An antibody Fv against a thioredoxin-like protein from Caldilinea aerophila

Target sequence: MKQAAPLQLKVYVTPHCFNCDYAMEIAETVRRRYPHVAVQVIDLSDPQEPRPEIVFATPTYLLNGCVWSLGNPSQQQIEKTFGRVAEHSS

Starting heavy and light variable domains: VH: EVQLQQSGAELVKPGSSVKISCKTSGDDLTDAIINWVKQSHGKSLEWIGNILPDFGLARYNQKFKGKATLTVDKSSSTAYIQLNSLTSEDSAVYYCARLDEPNVIGEGFAKDYWGQGTTLTVSS VL: DIVMTQSPASLSASVGDTVTITCRASEFNSNSLTWYQQKQGGSPQLLVYAVDILADAVPSRFSGSGSGTQFSLKINRLQPEDFGTYYCQHWWKKQMAFGGGTKLEIK

Predicted complex (target, then binder):
Amino acid sequence: MKQAAPLQLKVYVTPHCFNCDYAMEIAETVRRRYPHVAVQVIDLSDPQEPRPEIVFATPTYLLNGCVWSLGNPSQQQIEKTFGRVAEHSS
Amino acid sequence: EVQLQQSGAELVKPGSSVKISCKTSGDDLTDAIINWVKQSHGKSLEWIGNILPDFGLARYNQKFKGKATLTVDKSSSTAYIQLNSLTSEDSAVYYCARLDEPNVIGEGFAKDYWGQGTTLTVSS
Amino acid sequence: DIVMTQSPASLSASVGDTVTITCRASEFNSNSLTWYQQKQGGSPQLLVYAVDILADAVPSRFSGSGSGTQFSLKINRLQPEDFGTYYCQHWWKKQMAFGGGTKLEIK
Repeated sequence: MKQAAPLQLKVYVTPHCFNCDYAMEIAETVRRRYPHVAVQVIDLSDPQEPRPEIVFATPTYLLNGCVWSLGNPSQQQIEKTFGRVAEHSS
Repeated sequence: EVQLQQSGAELVKPGSSVKISCKTSGDDLTDAIINWVKQSHGKSLEWIGNILPDFGLARYNQKFKGKATLTVDKSSSTAYIQLNSLTSEDSAVYYCARLDEPNVIGEGFAKDYWGQGTTLTVSS
Repeated sequence: DIVMTQSPASLSASVGDTVTITCRASEFNSNSLTWYQQKQGGSPQLLVYAVDILADAVPSRFSGSGSGTQFSLKINRLQPEDFGTYYCQHWWKKQMAFGGGTKLEIK
């Protein structure tokens, strides 16, 4: 385990989701820009990945198990949420 | 009810620019991808590009890079396409469209929404 | 870029017929193949998405199928309201392409 528990961002997608193409790019942007955030893209068509009850549409972004964004987030939301943690890391 | 309302027909001269609007009503334009499609008279549909409004990401068909620029004004829920250096080959009907996919828990169906189309005529 | 080749370019059929429209993608692998219907004077409307899933309010006489680079739209028991132009659309890796269209005329 690292010095502090990492923020966990789970991005739920399905394979035929038009909006999910952008979600994968956004997930990679967060992973690259904020390396202290554990970013995981979860494909709901995988039978080994049970759907949380609070996930009813895709893409849905959960931050530490809580709905953080229904649909793709804005750049401002990303910076507001992870920029403060990035300040501590940098 | 979601509706996409496009600006009216345009008659313009070669070499000019035009900006066509697509206003969303009945829902917020925050996370819906807006596609733009060209249809020349009697011809097939061509995808121009799309834009993700709140993130500001746009993607273009290579054929239309340099010709088309996609933008969004989030405060007015309006997407725009700007077409530059117009020629007669740009005369067409231009559509905006979005697709709502079924949710993962529901029994709902996919549904699309198209603007009514904007006729652009480029003539001298 | 992906090129979609759609055939036939036009088709005449009688009410009650079954027709099949095909679409071939120039590159293997698709995230989704979609079918649209455009009636004269109207905007396109979604018919089938994800190869074989019917859109809202689309009659069950429509069906999509296919995989890889080969896809089909089948219309059973053709009705007068089915005439118009049909387009396939393929999206893959952030790019979209439409087929050339099939004009369906009812005799």

The target is a thioredoxin-like fold domain-containing protein. The site includes a helical surface bearing F18, N19, D21, Y22, E25 and I26, with Q75 and I78 on another helix, and loops around H16, F56 and S74. At the start, heavy CDR-H2 lies against Y22, I26 and Q75, CDR-H3 reaches F18 and F56, and light CDR-L3 runs from H16 to E25.

All structures and binding outcomes here are computed predictions, not measurements. Each candidate is compared with the baseline, the best design so far. Antibody residues are marked heavy or light and numbered sequentially along each chain; unmarked residues belong to the target.

The first candidate carries light N31Q in CDR-L1, where the asparagine only grazes P15 and H16. My read is that predicted affinity hardly differs, so the baseline stands. The glutamine's backbone hydrogen-bonds to H16, but such a bond needs no particular side chain, which may be why the extra length adds little.

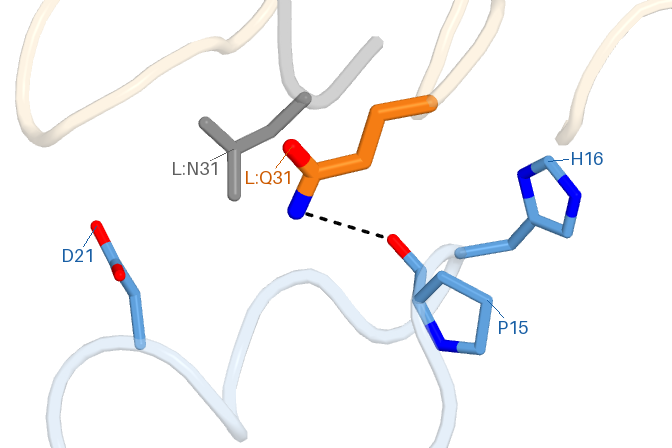
Light N31Q beside P15, H16 and D21, with the old side chain gray, the new one orange and target residues blue. Throughout, dashed lines are the polar contacts of just the one model drawn; only those that persist from model to model count as bonds in the text.

Heavy I33N replaces a CDR-H1 isoleucine that rests against N19 and Y22. The modelled grip loosens, and the mutation is dropped. No reliable bound arrangement emerges, so new contacts cannot be read. A polar amide is plausibly a poor substitute for hydrocarbon beside the tyrosine ring.

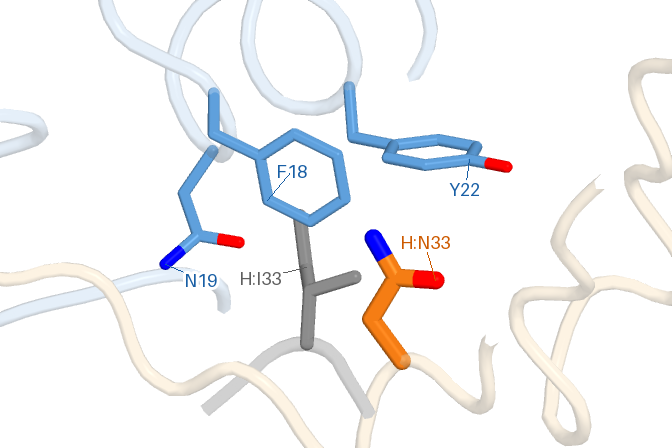
Heavy I33N with F18, N19 and Y22.

Light K94R changes the CDR-L3 lysine that forms a salt bridge with E25. I'd call it neutral for predicted binding, and lysine stays. Arginine makes the same bridge, suggesting that either positive group serves.

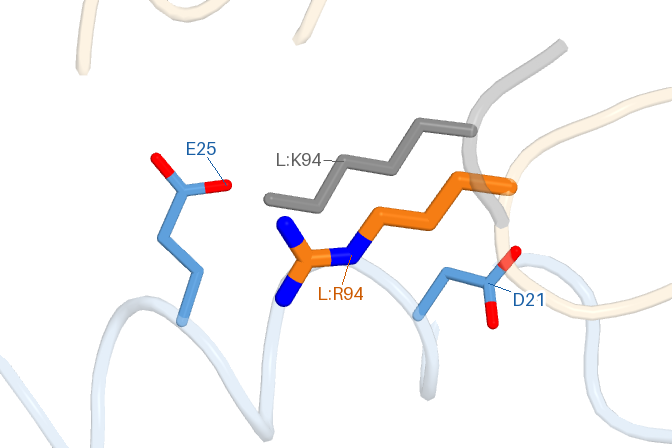
Light K94R with D21 and E25.

Heavy P102R replaces a CDR-H3 proline that has no lasting contact with the target. The prediction reads as a gain in affinity, and this becomes the baseline. The arginine itself only brushes A57 and L70, while heavy D31 now lies against N72 and hydrogen-bonds to its backbone, and heavy L57 meets E25. The benefit may be indirect: removing proline's constraint on the backbone could let the loops settle differently.

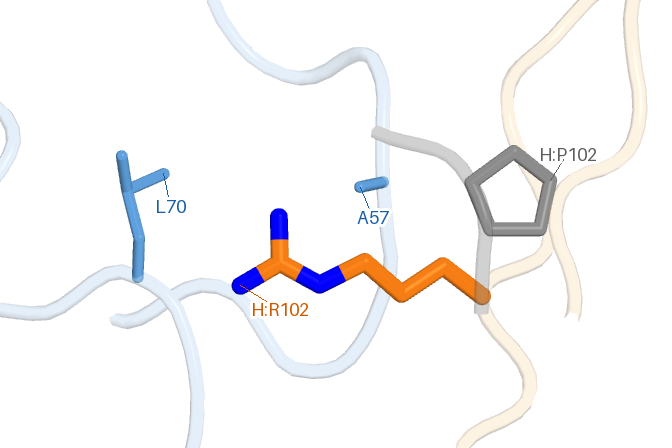
Heavy P102R with A57 and L70, the old binder laid onto the new pose.

The next candidate pairs heavy I33T with light S32P. The isoleucine touches N19 and Y22, and the CDR-L1 serine touches H16. Together the mutations weaken the predicted hold, and neither is kept. Threonine retains Y22 but not N19, proline falls away from H16, and the bond from heavy D31 to N72 disappears. A smaller, more polar residue at heavy 33 may again be costly, but the proline could share the blame.

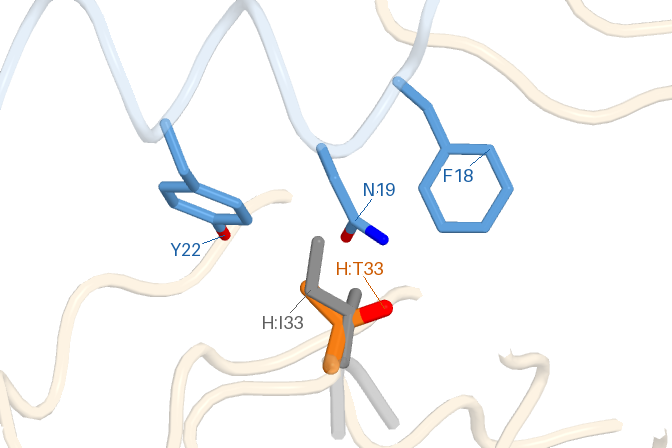
Heavy I33T with F18, N19 and Y22.

Heavy F55V and heavy L99I come together. The CDR-H2 phenylalanine sits among I26, S74, Q75 and I78, and the CDR-H3 leucine meets F18. I'd call the pair a large loss for predicted binding, and both are discarded. The model finds no convincing placement for the antibody. Valine may be too short to bridge I26 and I78, although this candidate cannot separate the two mutations.

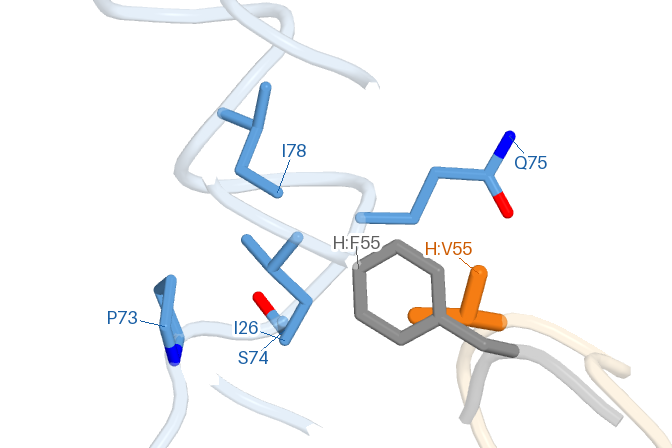
Heavy F55V with I26, S74, Q75 and I78.

Heavy I105K alters a CDR-H3 isoleucine that lies against R51 and F56 and forms a backbone-to-backbone hydrogen bond with F56. My read is a loss in computed affinity, leaving the baseline as it is. Lysine makes no persistent contact. Its charge probably suits neither the phenyl ring nor the positive R51, and the backbone pairing goes along with the packing.

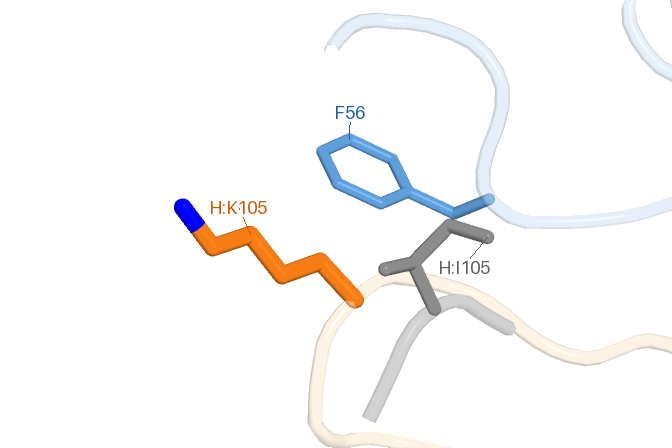
Heavy I105K with F56, the old binder laid onto the new pose.

Heavy D54M is combined with light S30T. The CDR-H2 aspartate touches S74 and hydrogen-bonds with Q75, backbone to side chain and side chain to backbone. The CDR-L1 serine hydrogen-bonds to H16. The modelled grip loosens sharply, and the pair is set aside. Methionine moves against I26, Q75 and I78, with its backbone bonded to Y22, while threonine loses H16. Heavy F55 trades S74 for T29, and the bonds from heavy N50 to Y22 and heavy D31 to N72 vanish. CDR-H2 appears to slip without its polar anchor, though neither mutation is tested alone.

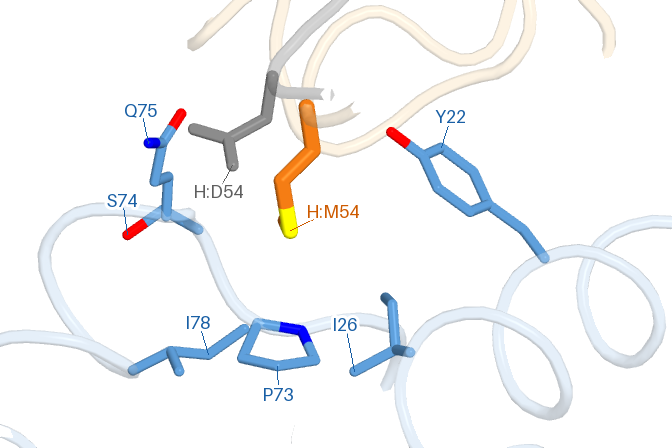
Heavy D54M with Y22, I26, S74, Q75 and I78, the old binder laid onto the new pose.

Heavy F55N changes only the phenylalanine lying among I26, S74, Q75 and I78. I'd call it a severe setback for predicted binding, and phenylalanine remains. As with valine, no dependable complex is obtained. One replacement is nonpolar and the other polar, but both are small, so the large ring is probably what this patch needs.

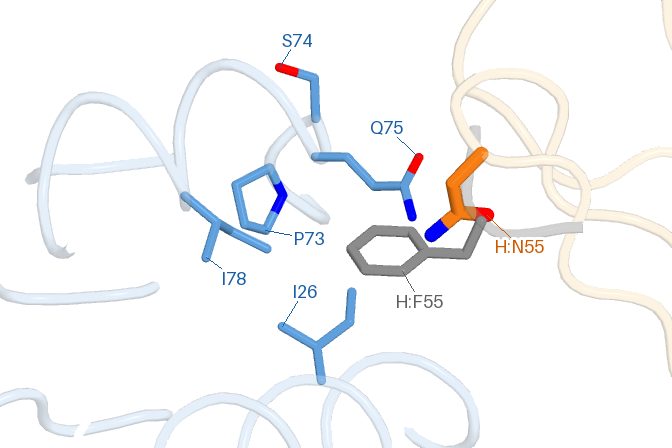
Heavy F55N with I26, S74, Q75 and I78.

Heavy L99I now appears alone, replacing the leucine against F18. The prediction shows no real difference in affinity, and leucine is retained. Isoleucine only skims F18, so close packing here seems dispensable. This points to heavy F55V as the main source of the loss when the two were paired.

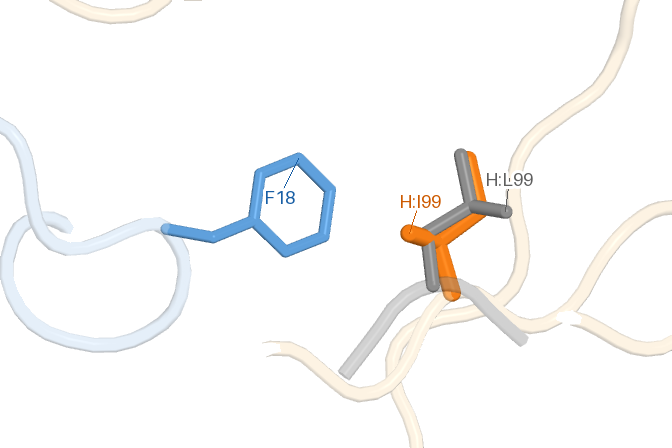
Heavy L99I with F18.

Heavy L57F changes a CDR-H2 leucine that touches Y22 and E25 and hydrogen-bonds to Y22 through its backbone. The predicted hold tightens, and the candidate becomes the baseline. Phenylalanine keeps those contacts, and the backbone of heavy R59 gains a bond to Y22. A broader, flatter side chain may cover this helical surface more fully.

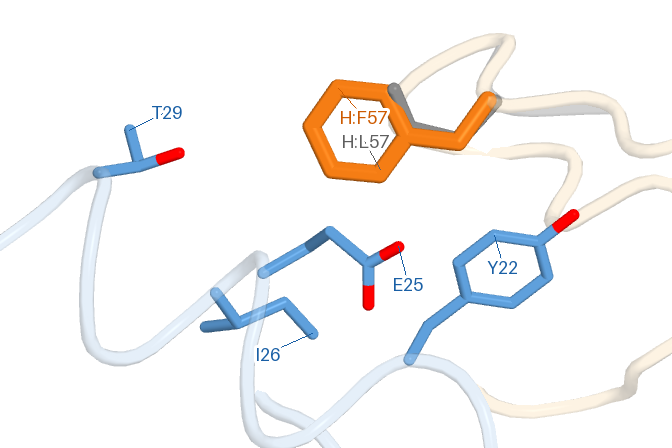
Heavy L57F with Y22, E25, I26 and T29.

Heavy I33H replaces the isoleucine, which in this baseline touches F18, N19 and Y22. I'd call it a large loss for modelled binding, and it is not carried forward. Histidine keeps those neighbors and adds a hydrogen bond to N19, while heavy T30 loses S74. The contacts alone do not explain so large a drop. Every replacement tried here is more polar than isoleucine, so the cost may lie in burying polar atoms between two aromatic residues.

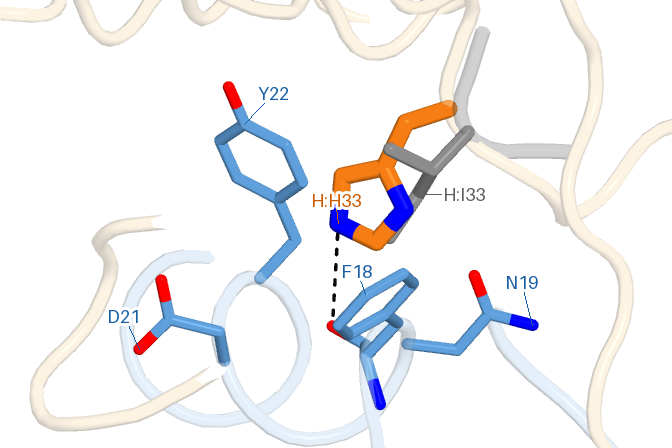
Heavy I33H with F18, N19, D21 and Y22.

Heavy L99I returns on the current baseline, where leucine lightly touches F18 and N19. My read is that predicted affinity is much the same, so leucine stays. Isoleucine makes equally faint contacts, and the site seems indifferent to where this side chain branches.

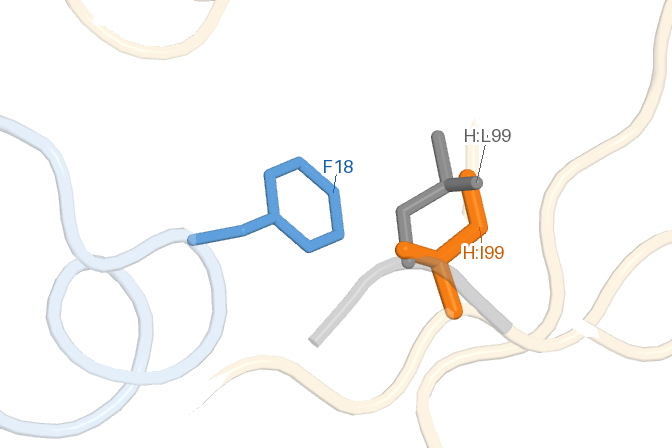
Heavy L99I with F18.

Light S32R replaces a serine that now only brushes H16. The computed grip stays about as it was, and the baseline is unchanged. Arginine rests more fully against H16, but ordering a long, flexible side chain may offset what that contact offers.

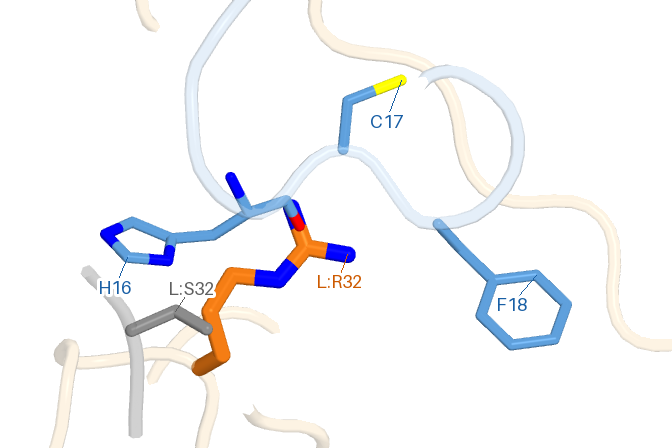
Light S32R with H16, C17 and F18.

Heavy R59S is paired with light W91Y. The CDR-H2 arginine lies against Y22, bonds to it through the backbone and forms a salt bridge with E25. The CDR-L3 tryptophan rests on F18. I'd call the pair a gain for predicted binding, and both enter the baseline. Serine gives up the bridge but keeps the backbone bond and adds a side-chain hydrogen bond to Y22. Tyrosine lies against H16 and C17 as well as F18. Either smaller residue may allow a closer fit, and the credit cannot be divided.

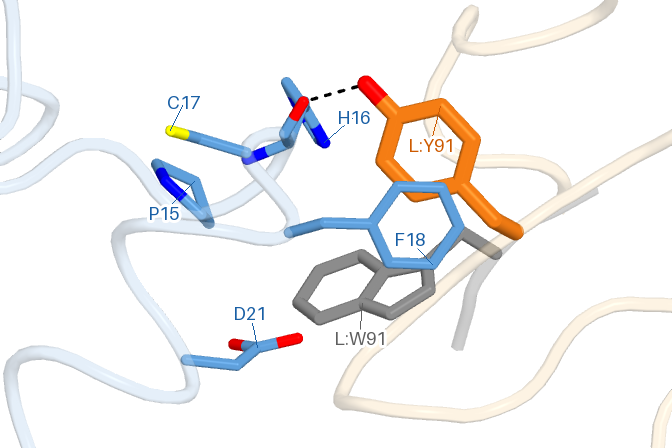
Light W91Y with H16, C17, F18 and D21.

Heavy N103Y changes a CDR-H3 asparagine whose backbone pairs with that of T58. The model suggests no real change in affinity, and asparagine is kept. Tyrosine loses that bond and only grazes H16, F56, A57 and T58. Heavy D31 gains hydrogen bonds to N19, while light W92 loses H16, so gains and losses may roughly cancel.

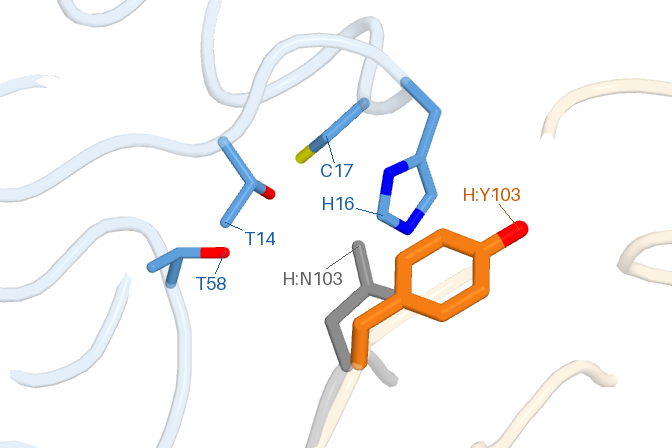
Heavy N103Y with T14, H16, C17 and T58.

The best design carries heavy P102R, L57F and R59S with light W91Y. It is predicted to bind far better than the start, and its interface is modelled with confidence.

Final sequences: VH: EVQLQQSGAELVKPGSSVKISCKTSGDDLTDAIINWVKQSHGKSLEWIGNILPDFGFASYNQKFKGKATLTVDKSSSTAYIQLNSLTSEDSAVYYCARLDERNVIGEGFAKDYWGQGTTLTVSS VL: DIVMTQSPASLSASVGDTVTITCRASEFNSNSLTWYQQKQGGSPQLLVYAVDILADAVPSRFSGSGSGTQFSLKINRLQPEDFGTYYCQHYWKKQMAFGGGTKLEIK

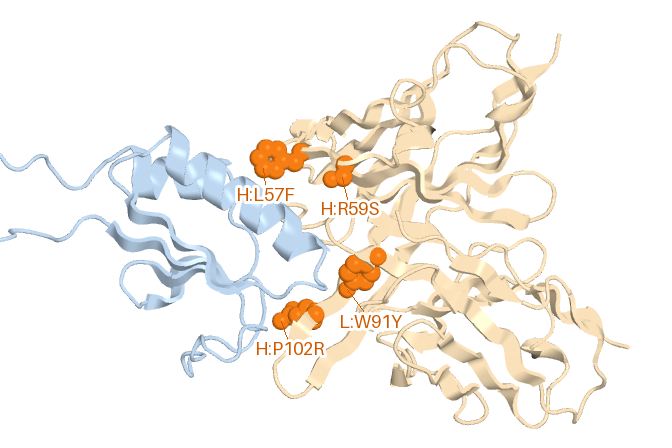
The final complex, with the target pale blue, the binder pale orange and side chains that differ from the start as orange spheres.

The predictions favor a nonpolar core against this target: isoleucine at heavy 33 against F18, N19 and Y22, phenylalanine at heavy 55 between I26 and I78, and phenylalanine at heavy 57 over Y22, E25 and I26. Isoleucine at heavy 105 secures F56, and arginine is preferred to proline at heavy 102.

Around that core, the favored design has short polar side chains, with heavy N50 and S59 bonding to Y22, heavy D54 to Q75 and light S30 to H16. Light Y91 covers H16, C17 and F18, and light 94 can face E25 with lysine or arginine. The evidence for heavy D54 and S59 and light S30 and Y91 comes only from paired mutations, and heavy N50 is never varied.

The predictions argue against polar residues at heavy 33, small ones at heavy 55 and positive charge at heavy 105, and more tentatively against methionine at heavy 54. They show little benefit from enlarging light 31, light 32 or heavy 103, or from rebranching heavy 99.